Biochemist: The target is the hydrogenase maturation factor HypA from Eubacteriales.

Target sequence: MHEMSLMGGVFEVIGQTLSQHKIKRVLQVKLKVGELTNAEPDALQMAFEAFSKGTVCDGAELIIERVPVTGRCRSCHQEFKIKSLFFLCPNCSDNNIEVIEGEELLLESLEVE

Starting binder: QRPPGNPRALILNPPPEEDEGAPPGAPPHVIVPIDPDKTPEELEEELRRKMRALRLSKKTRRKNLRRLRRFLRRIQ

Modelled complex:
Amino acid sequence: MHEMSLMGGVFEVIGQTLSQHKIKRVLQVKLKVGELTNAEPDALQMAFEAFSKGTVCDGAELIIERVPVTGRCRSCHQEFKIKSLFFLCPNCSDNNIEVIEGEELLLESLEVE
Amino acid sequence: QRPPGNPRALILNPPPEEDEGAPPGAPPHVIVPIDPDKTPEELEEELRRKMRALRLSKKTRRKNLRRLRRFLRRIQ
């Protein structure tokens, strides 16, 4: 399952951070989730609860911030938010668009007790 | 209280449209911890090593490196 695989990666990072800093309890985890990951927020919440159970993250809050898709026109270099499946530059109507934001998942922060 | 250095990590996925005949159970996500004590060049080298260990295609490795570089420029 896509969201479980993504959350596995998140918890690998959390585990490394916890061991480096001897943290006993996590209160909050914040993720920035690019819309092009196609990760559903409710499925990410369920995956988080599953991975956190019985760990120092048990009962922790997961905060998901969605990151919209931003494109850059390769012809006129304008940057713009992509709102549809049709990647057209609003300035010059060219369809040669590079995605520059919205593809990634970022573990942004942890809050610990 | 917060952990020192406000830890961050980038989780990279292969693009779905360019997963060239990957078998069922496509390659796992690649994780890049954003260590503030490492240079961009060191982070790129770690990514290269991880991707080679996972036997990701040359095309996928180039795309993930481009994504990492783009991300690093935005946070710098």

Structural biologist: All structures and binding outcomes here are computed predictions, not measurements.

Biochemist: What is the net effect of R2->Q + R8->H + L10->Q + R74->H in the binder?

Structural biologist: A predicted loss in binding. Originally, binder R8, L10 and R74 rest against target E108, E104 and E101, respectively. Removing arginines near these acids may cost attraction, but the variant cannot be placed reliably. The starting binder remains our template.

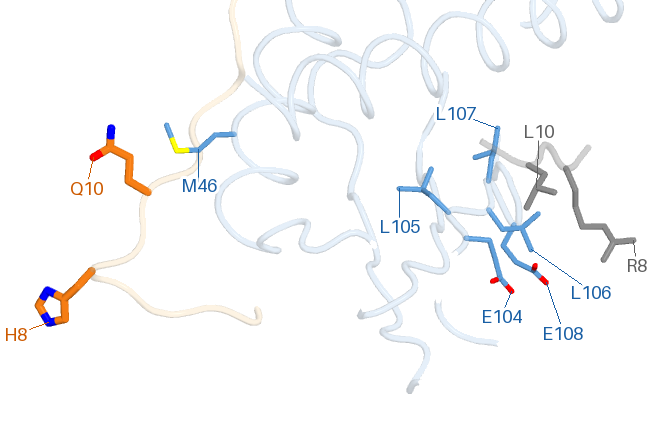
L10->Q and R8->H near target E104 to E108, with old side chains gray, new ones orange and target residues blue. Dashes in these pictures mark polar contacts in a single prediction; the text counts only contacts that most of the models share.

Biochemist: Would R2->K + L10->D + I31->S + R67->Y hurt the binder's grip?

Structural biologist: Yes, predicted binding weakens, with no dependable pose. Template I31 touches target G9, E12 and V13, while R67 forms a salt bridge with target E103. Serine offers less packing surface, and tyrosine lacks the charge.

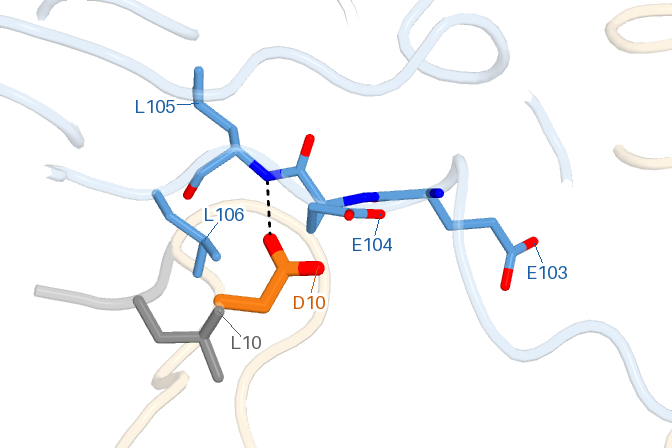
L10->D beside target E103 to L106.

Biochemist: Suppose R2->Q + A9->S + L10->M + I11->A were introduced. What would happen?

Structural biologist: Binding is expected to weaken. Template A9 and I11 pair backbones with target L107 and L105, and pack against target V13 and L105. The new arrangement is uncertain, but serine and alanine may cover this nonpolar patch less well.

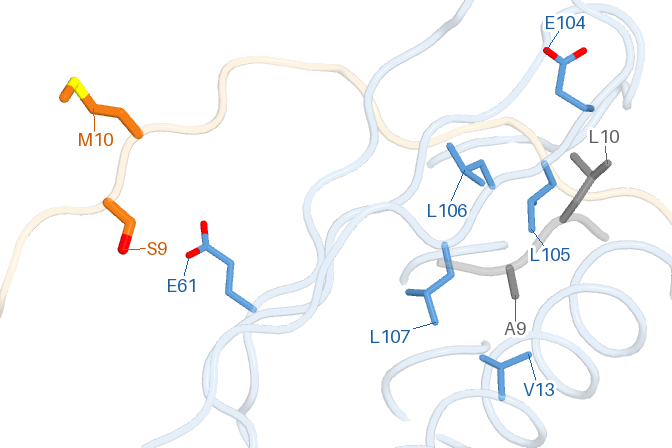
L10->M and A9->S near target V13 and E104 to L107.

Biochemist: Would N6->H + L10->A be preferred over the template?

Structural biologist: No, the predictions favor the template. There, N6 only grazes the target and L10 leans on target E104. Shortening the leucine may matter, though there is no reliable structure to show it.

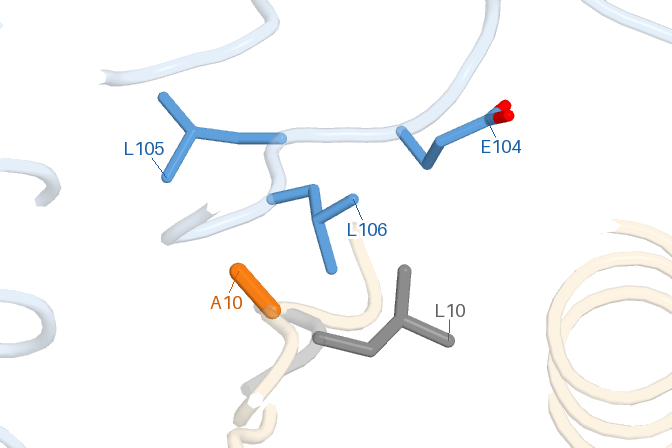
L10->A beside target E104, L105 and L106.

Biochemist: What is the net effect of P3->K + P7->A + I11->S + R67->I?

Structural biologist: A computed loss, without a trustworthy pose. Template P3 nestles against target I23, L110 and V112, and P7 against target T17. Those contacts are at risk, along with binder I11's packing and R67's salt bridge.

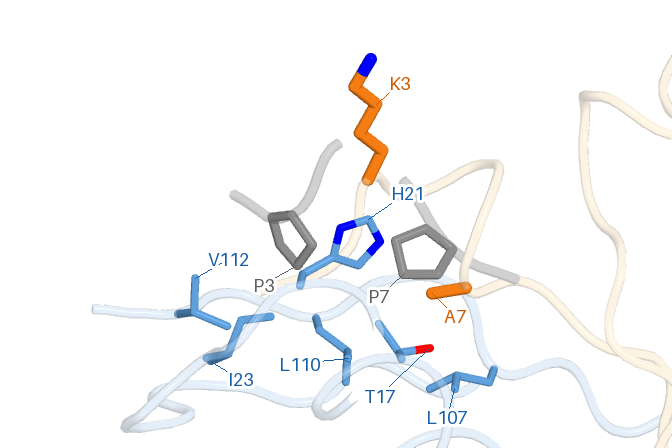
P7->A and P3->K near target T17, I23, L110 and V112.

Biochemist: Would L10->I + H29->M loosen the grip?

Structural biologist: Yes, modelled binding weakens. Binder H29 hydrogen-bonds to target S5, which methionine is poorly suited to do. The variant's contacts are uncertain, so either mutation could be responsible.

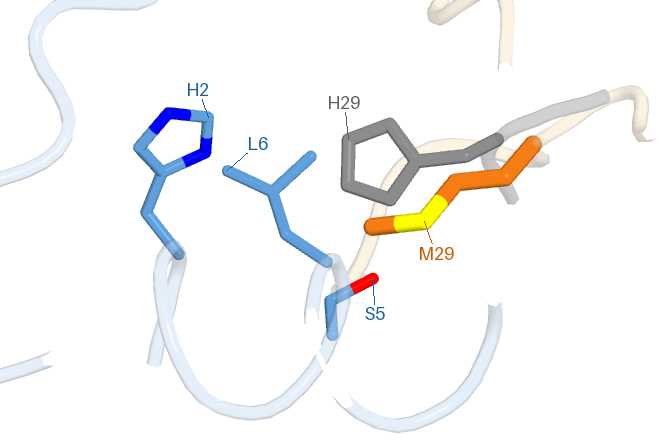
H29->M near target H2, S5 and L6.

Biochemist: Suppose the binder carried P3->R + G5->L + P7->I + D19->E?

Structural biologist: Predicted binding improves greatly, and this becomes the template. Where glycine had no steady contact, L5 packs against target H21, I23 and V112 and pairs backbones with L110. Binder R3 trades some of proline's packing for hydrogen bonds to the target backbone at K22 and V112. Binder I7 still meets target T17, E19 only brushes the target, and R2 gains a salt bridge with target E111. Better strand pairing and nonpolar coverage plausibly help, though no mutation is isolated.

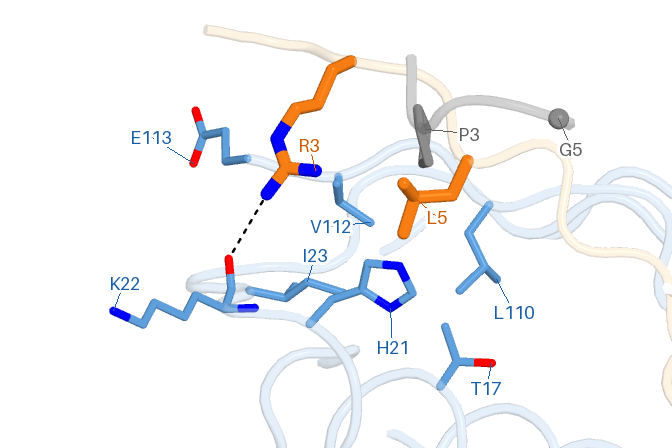
P3->R and G5->L near target H21, K22, I23, L110 and V112.

Biochemist: Would L10->A + A22->G engage the target better than this template?

Structural biologist: No, it is predicted to bind far worse, with no credible pose. Binder L10 only skims the target and A22 has no steady contact, so contacts don't explain the drop.

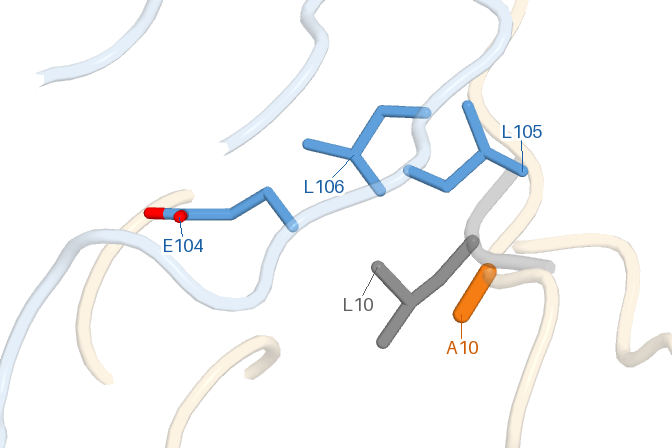
L10->A near target E104, L105 and L106.

Biochemist: What is the net effect of R2->N + E19->T?

Structural biologist: A predicted loss. Binder N2 still packs against target L27 and E111, but the salt bridge to E111 disappears. That seems the likelier cause, since binder position 19 gives up only a glancing contact.

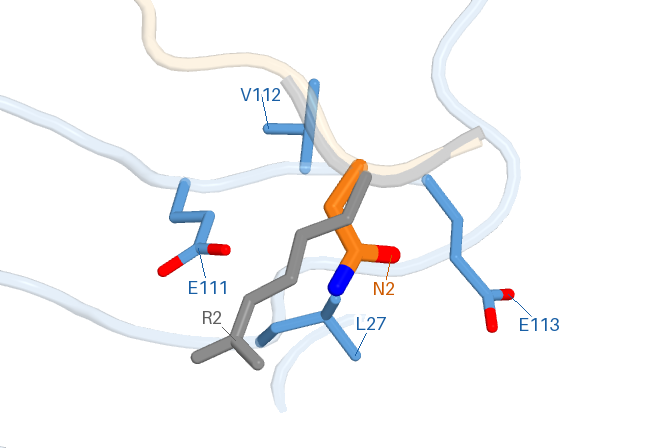
R2->N beside target L27 and E111.

Biochemist: Would P14->Y hurt the grip?

Structural biologist: No, computed binding improves, and the template takes it on. Neither residue at this loop position steadily touches the target. Binder H29 switches its hydrogen bond from target S5 to E12, but the benefit has no clear explanation in the contacts.

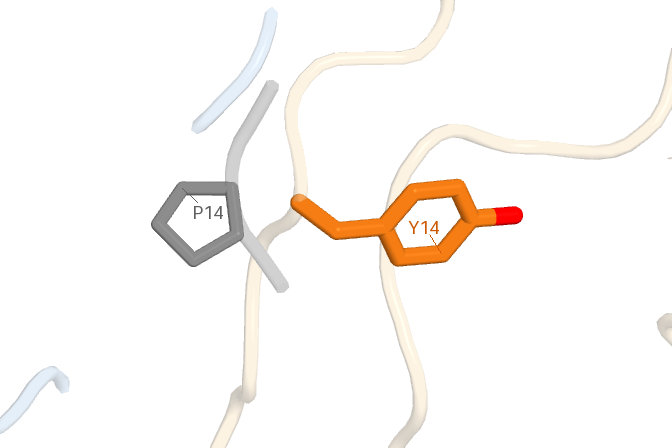
P14->Y, with no target residue close enough to draw.

Biochemist: Suppose N13->P were introduced?

Structural biologist: Binding is expected to weaken. Binder N13 rests against target L6, and proline loses that contact. Lacking a backbone NH, proline may also suit this strand poorly.

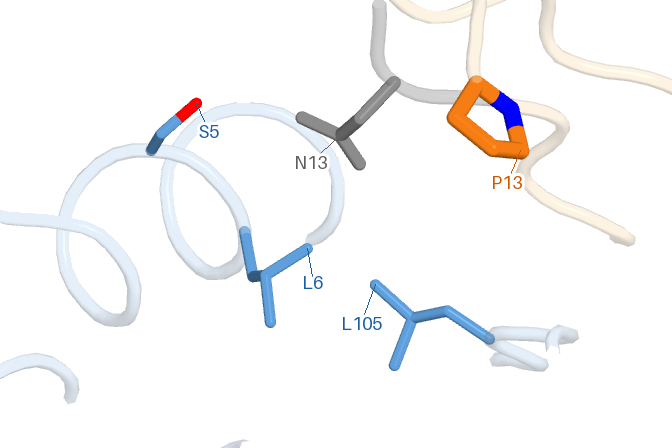
N13->P near target S5, L6 and L105.

Biochemist: Would L10->A + I31->V be preferred?

Structural biologist: No, the template is predicted to bind far better. Binder V31 keeps isoleucine's contacts with target E12 and V13 and adds G9, while binder position 10 remains marginal. These small shifts don't account for the loss.

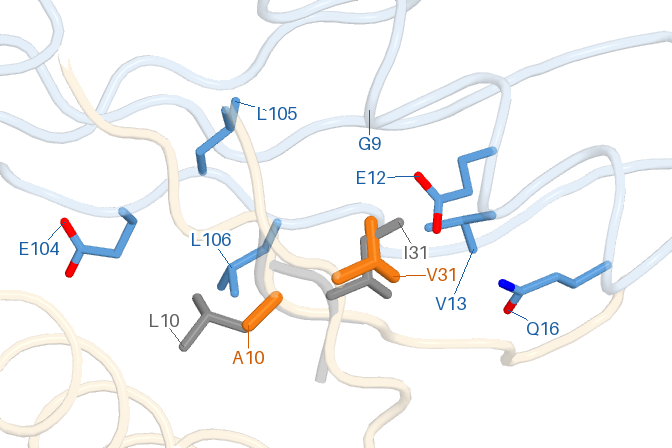
I31->V and L10->A near target G9, E12, V13 and E104 to L106.

Biochemist: What is the net effect of A9->G + E45->K?

Structural biologist: A large predicted loss, with no reliable placement. Glycine removes the methyl group that binder A9 sets against target V13 and may loosen the strand. Binder E45 has no steady target contact, but its charge reversal could matter indirectly.

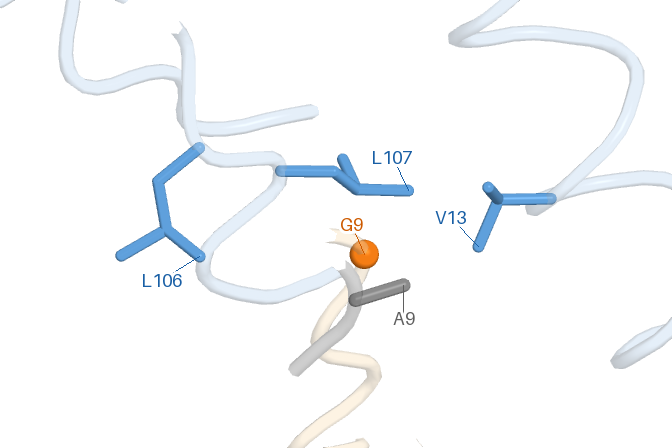
A9->G near target V13, L106 and L107.

Biochemist: Would R3->Y + L5->W + N13->L + R66->N hurt the grip?

Structural biologist: Yes, modelled binding falls sharply. Binder W5 touches more residues than leucine does, but Y3 loses packing on target V112, position 13 shifts from target L6 to T37, and N66 loses the salt bridge to target E103. Extra bulk apparently doesn't compensate.

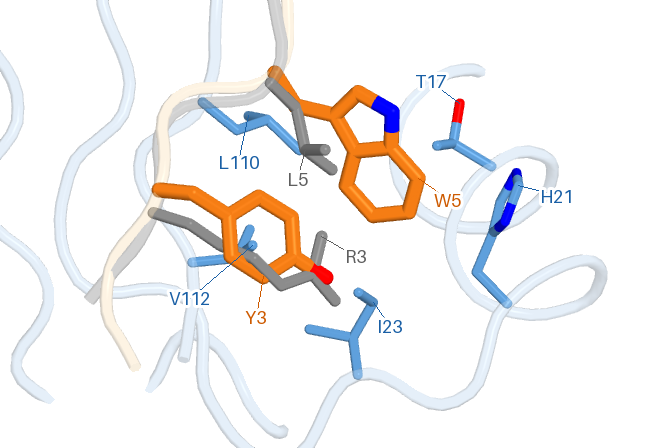
L5->W and R3->Y near target H21, I23, L110 and V112.

Biochemist: Suppose R2->Q + R3->I + L5->F + R67->Q were introduced?

Structural biologist: Predicted binding is much weaker, and the pose is unresolved. Glutamine cannot reproduce binder R2's salt bridge to target E111, and phenylalanine may fit less well than leucine against target H21 and V112.

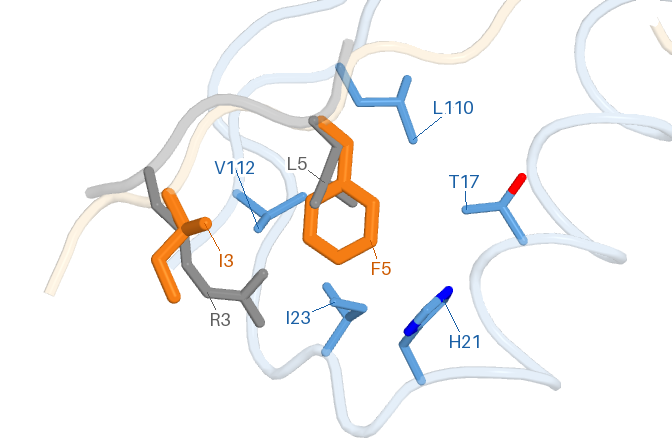
L5->F and R3->I near target H21, I23, L110 and V112.

Biochemist: Would L5->Y + I11->K be preferred over the template?

Structural biologist: No, computed binding is far worse, with no convincing pose. Template I11 sits among target G9, V10, V13 and L105, probably a poor home for a charge. The bulkier tyrosine may contribute too.

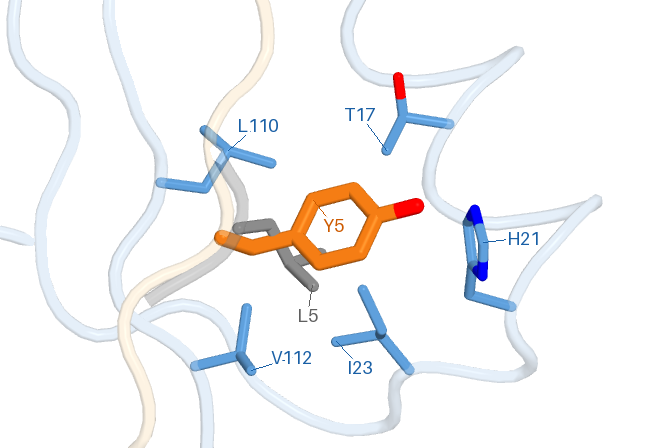
L5->Y near target H21, I23, L110 and V112.

Biochemist: What is the net effect of P4->V + N6->H?

Structural biologist: A predicted gain, and both join the template. Binder V4 packs against target E111, which proline only grazed, while H6 stays peripheral. Binder R8 stops packing on target E108, but new backbone hydrogen bonds link I7 to target E108, and R8 to target L107 and E108. Removing proline may let the strands pair more fully, although histidine could share the credit.

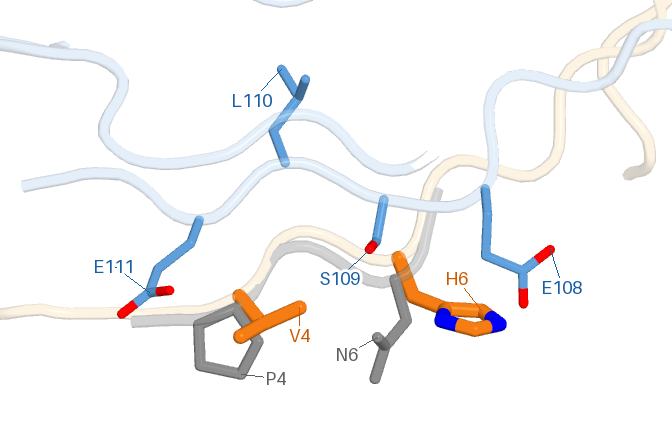
P4->V and N6->H along target E108 to E111.

Biochemist: Would L10->V + I11->L + F71->Y + R73->K hurt the grip?

Structural biologist: Yes, predicted binding drops steeply. Binder L11 keeps target L105 but loses G9, V10 and V13. Binder V10 slips to a light touch on target L106, though Y71 still packs there, and K73 loses the salt bridge to target E98. Shape and reach seem to matter even when chemistry is conserved.

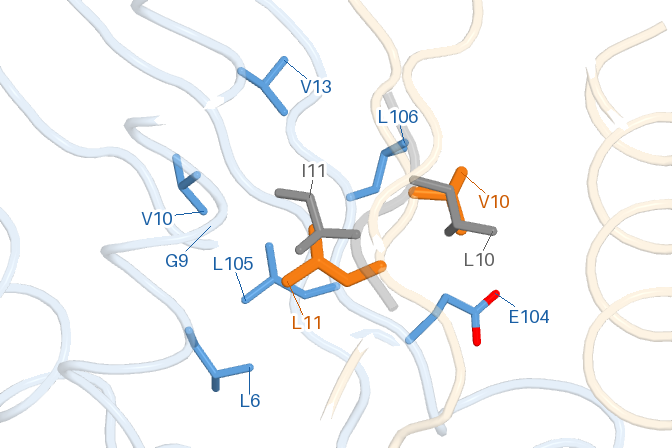
I11->L and L10->V near target G9, V10, V13, L105 and L106.

Biochemist: Suppose the binder carried R3->E + N13->E?

Structural biologist: Binding is expected to weaken. Binder E3 retains its contacts with target V112, and E13 adds hydrogen bonds to target H2 and S5, yet backbone bonds from binder I7 to target E108 and binder R8 to target L107 vanish. Added negative charge may also suit this acidic surface poorly.

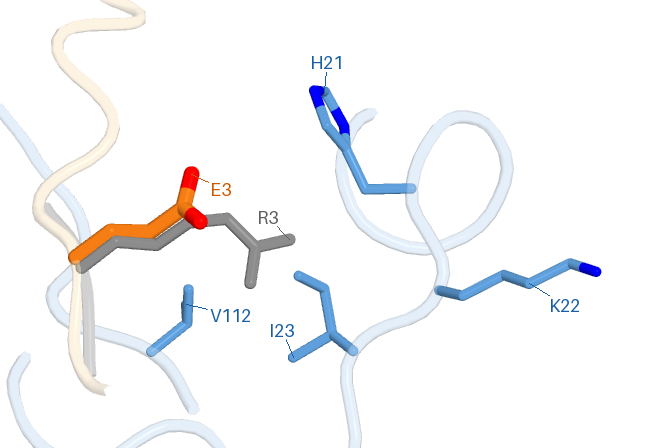
R3->E near target H21, K22, I23 and V112.

Biochemist: Which design comes out best?

Structural biologist: The one carrying P3->R + P4->V + G5->L + N6->H + P7->I + P14->Y + D19->E. It is predicted to bind far better than the start, with a confidently modelled interface.

Final binder: QRRVLHIRALILNYPPEEEEGAPPGAPPHVIVPIDPDKTPEELEEELRRKMRALRLSKKTRRKNLRRLRRFLRRIQ

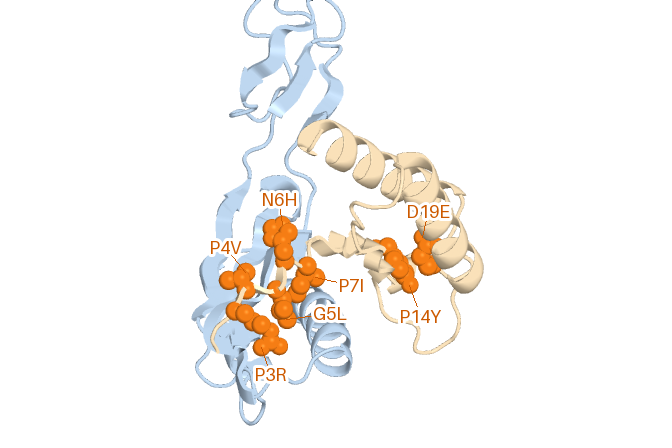
The final complex, with the target pale blue, the binder pale orange and side chains that differ from the start as orange spheres.

Biochemist: So what does this target want from a binder?

Structural biologist: The predictions favor an extended chain whose backbone, at binder positions 3, 5, 7, 8, 9 and 11, pairs with the target strand from L105 to V112. Nonpolar side chains of suitable shape support it: binder L5 against target H21 and V112, I7 against target T17, L107 and L110, A9 and I31 against target V13, and I11 between the target helix and L105. Binder L10 and F71 cover target L106, N13 meets target L6, and H29 hydrogen-bonds to target E12. Tyrosine is favored at binder position 14, for unclear reasons.

They also favor arginines facing the target's acids: binder R2 at target E111, R66 and R70 at target E103, R73 at target E98, and R74 at target E79 and E101.

In the binder, they disfavor proline at 13. Variants with aromatics at 5, glycine at 9, replacements for L10 or I11, or fewer salt-bridging arginines also fare worse, although those mutations always come with others, so their individual costs are inferred.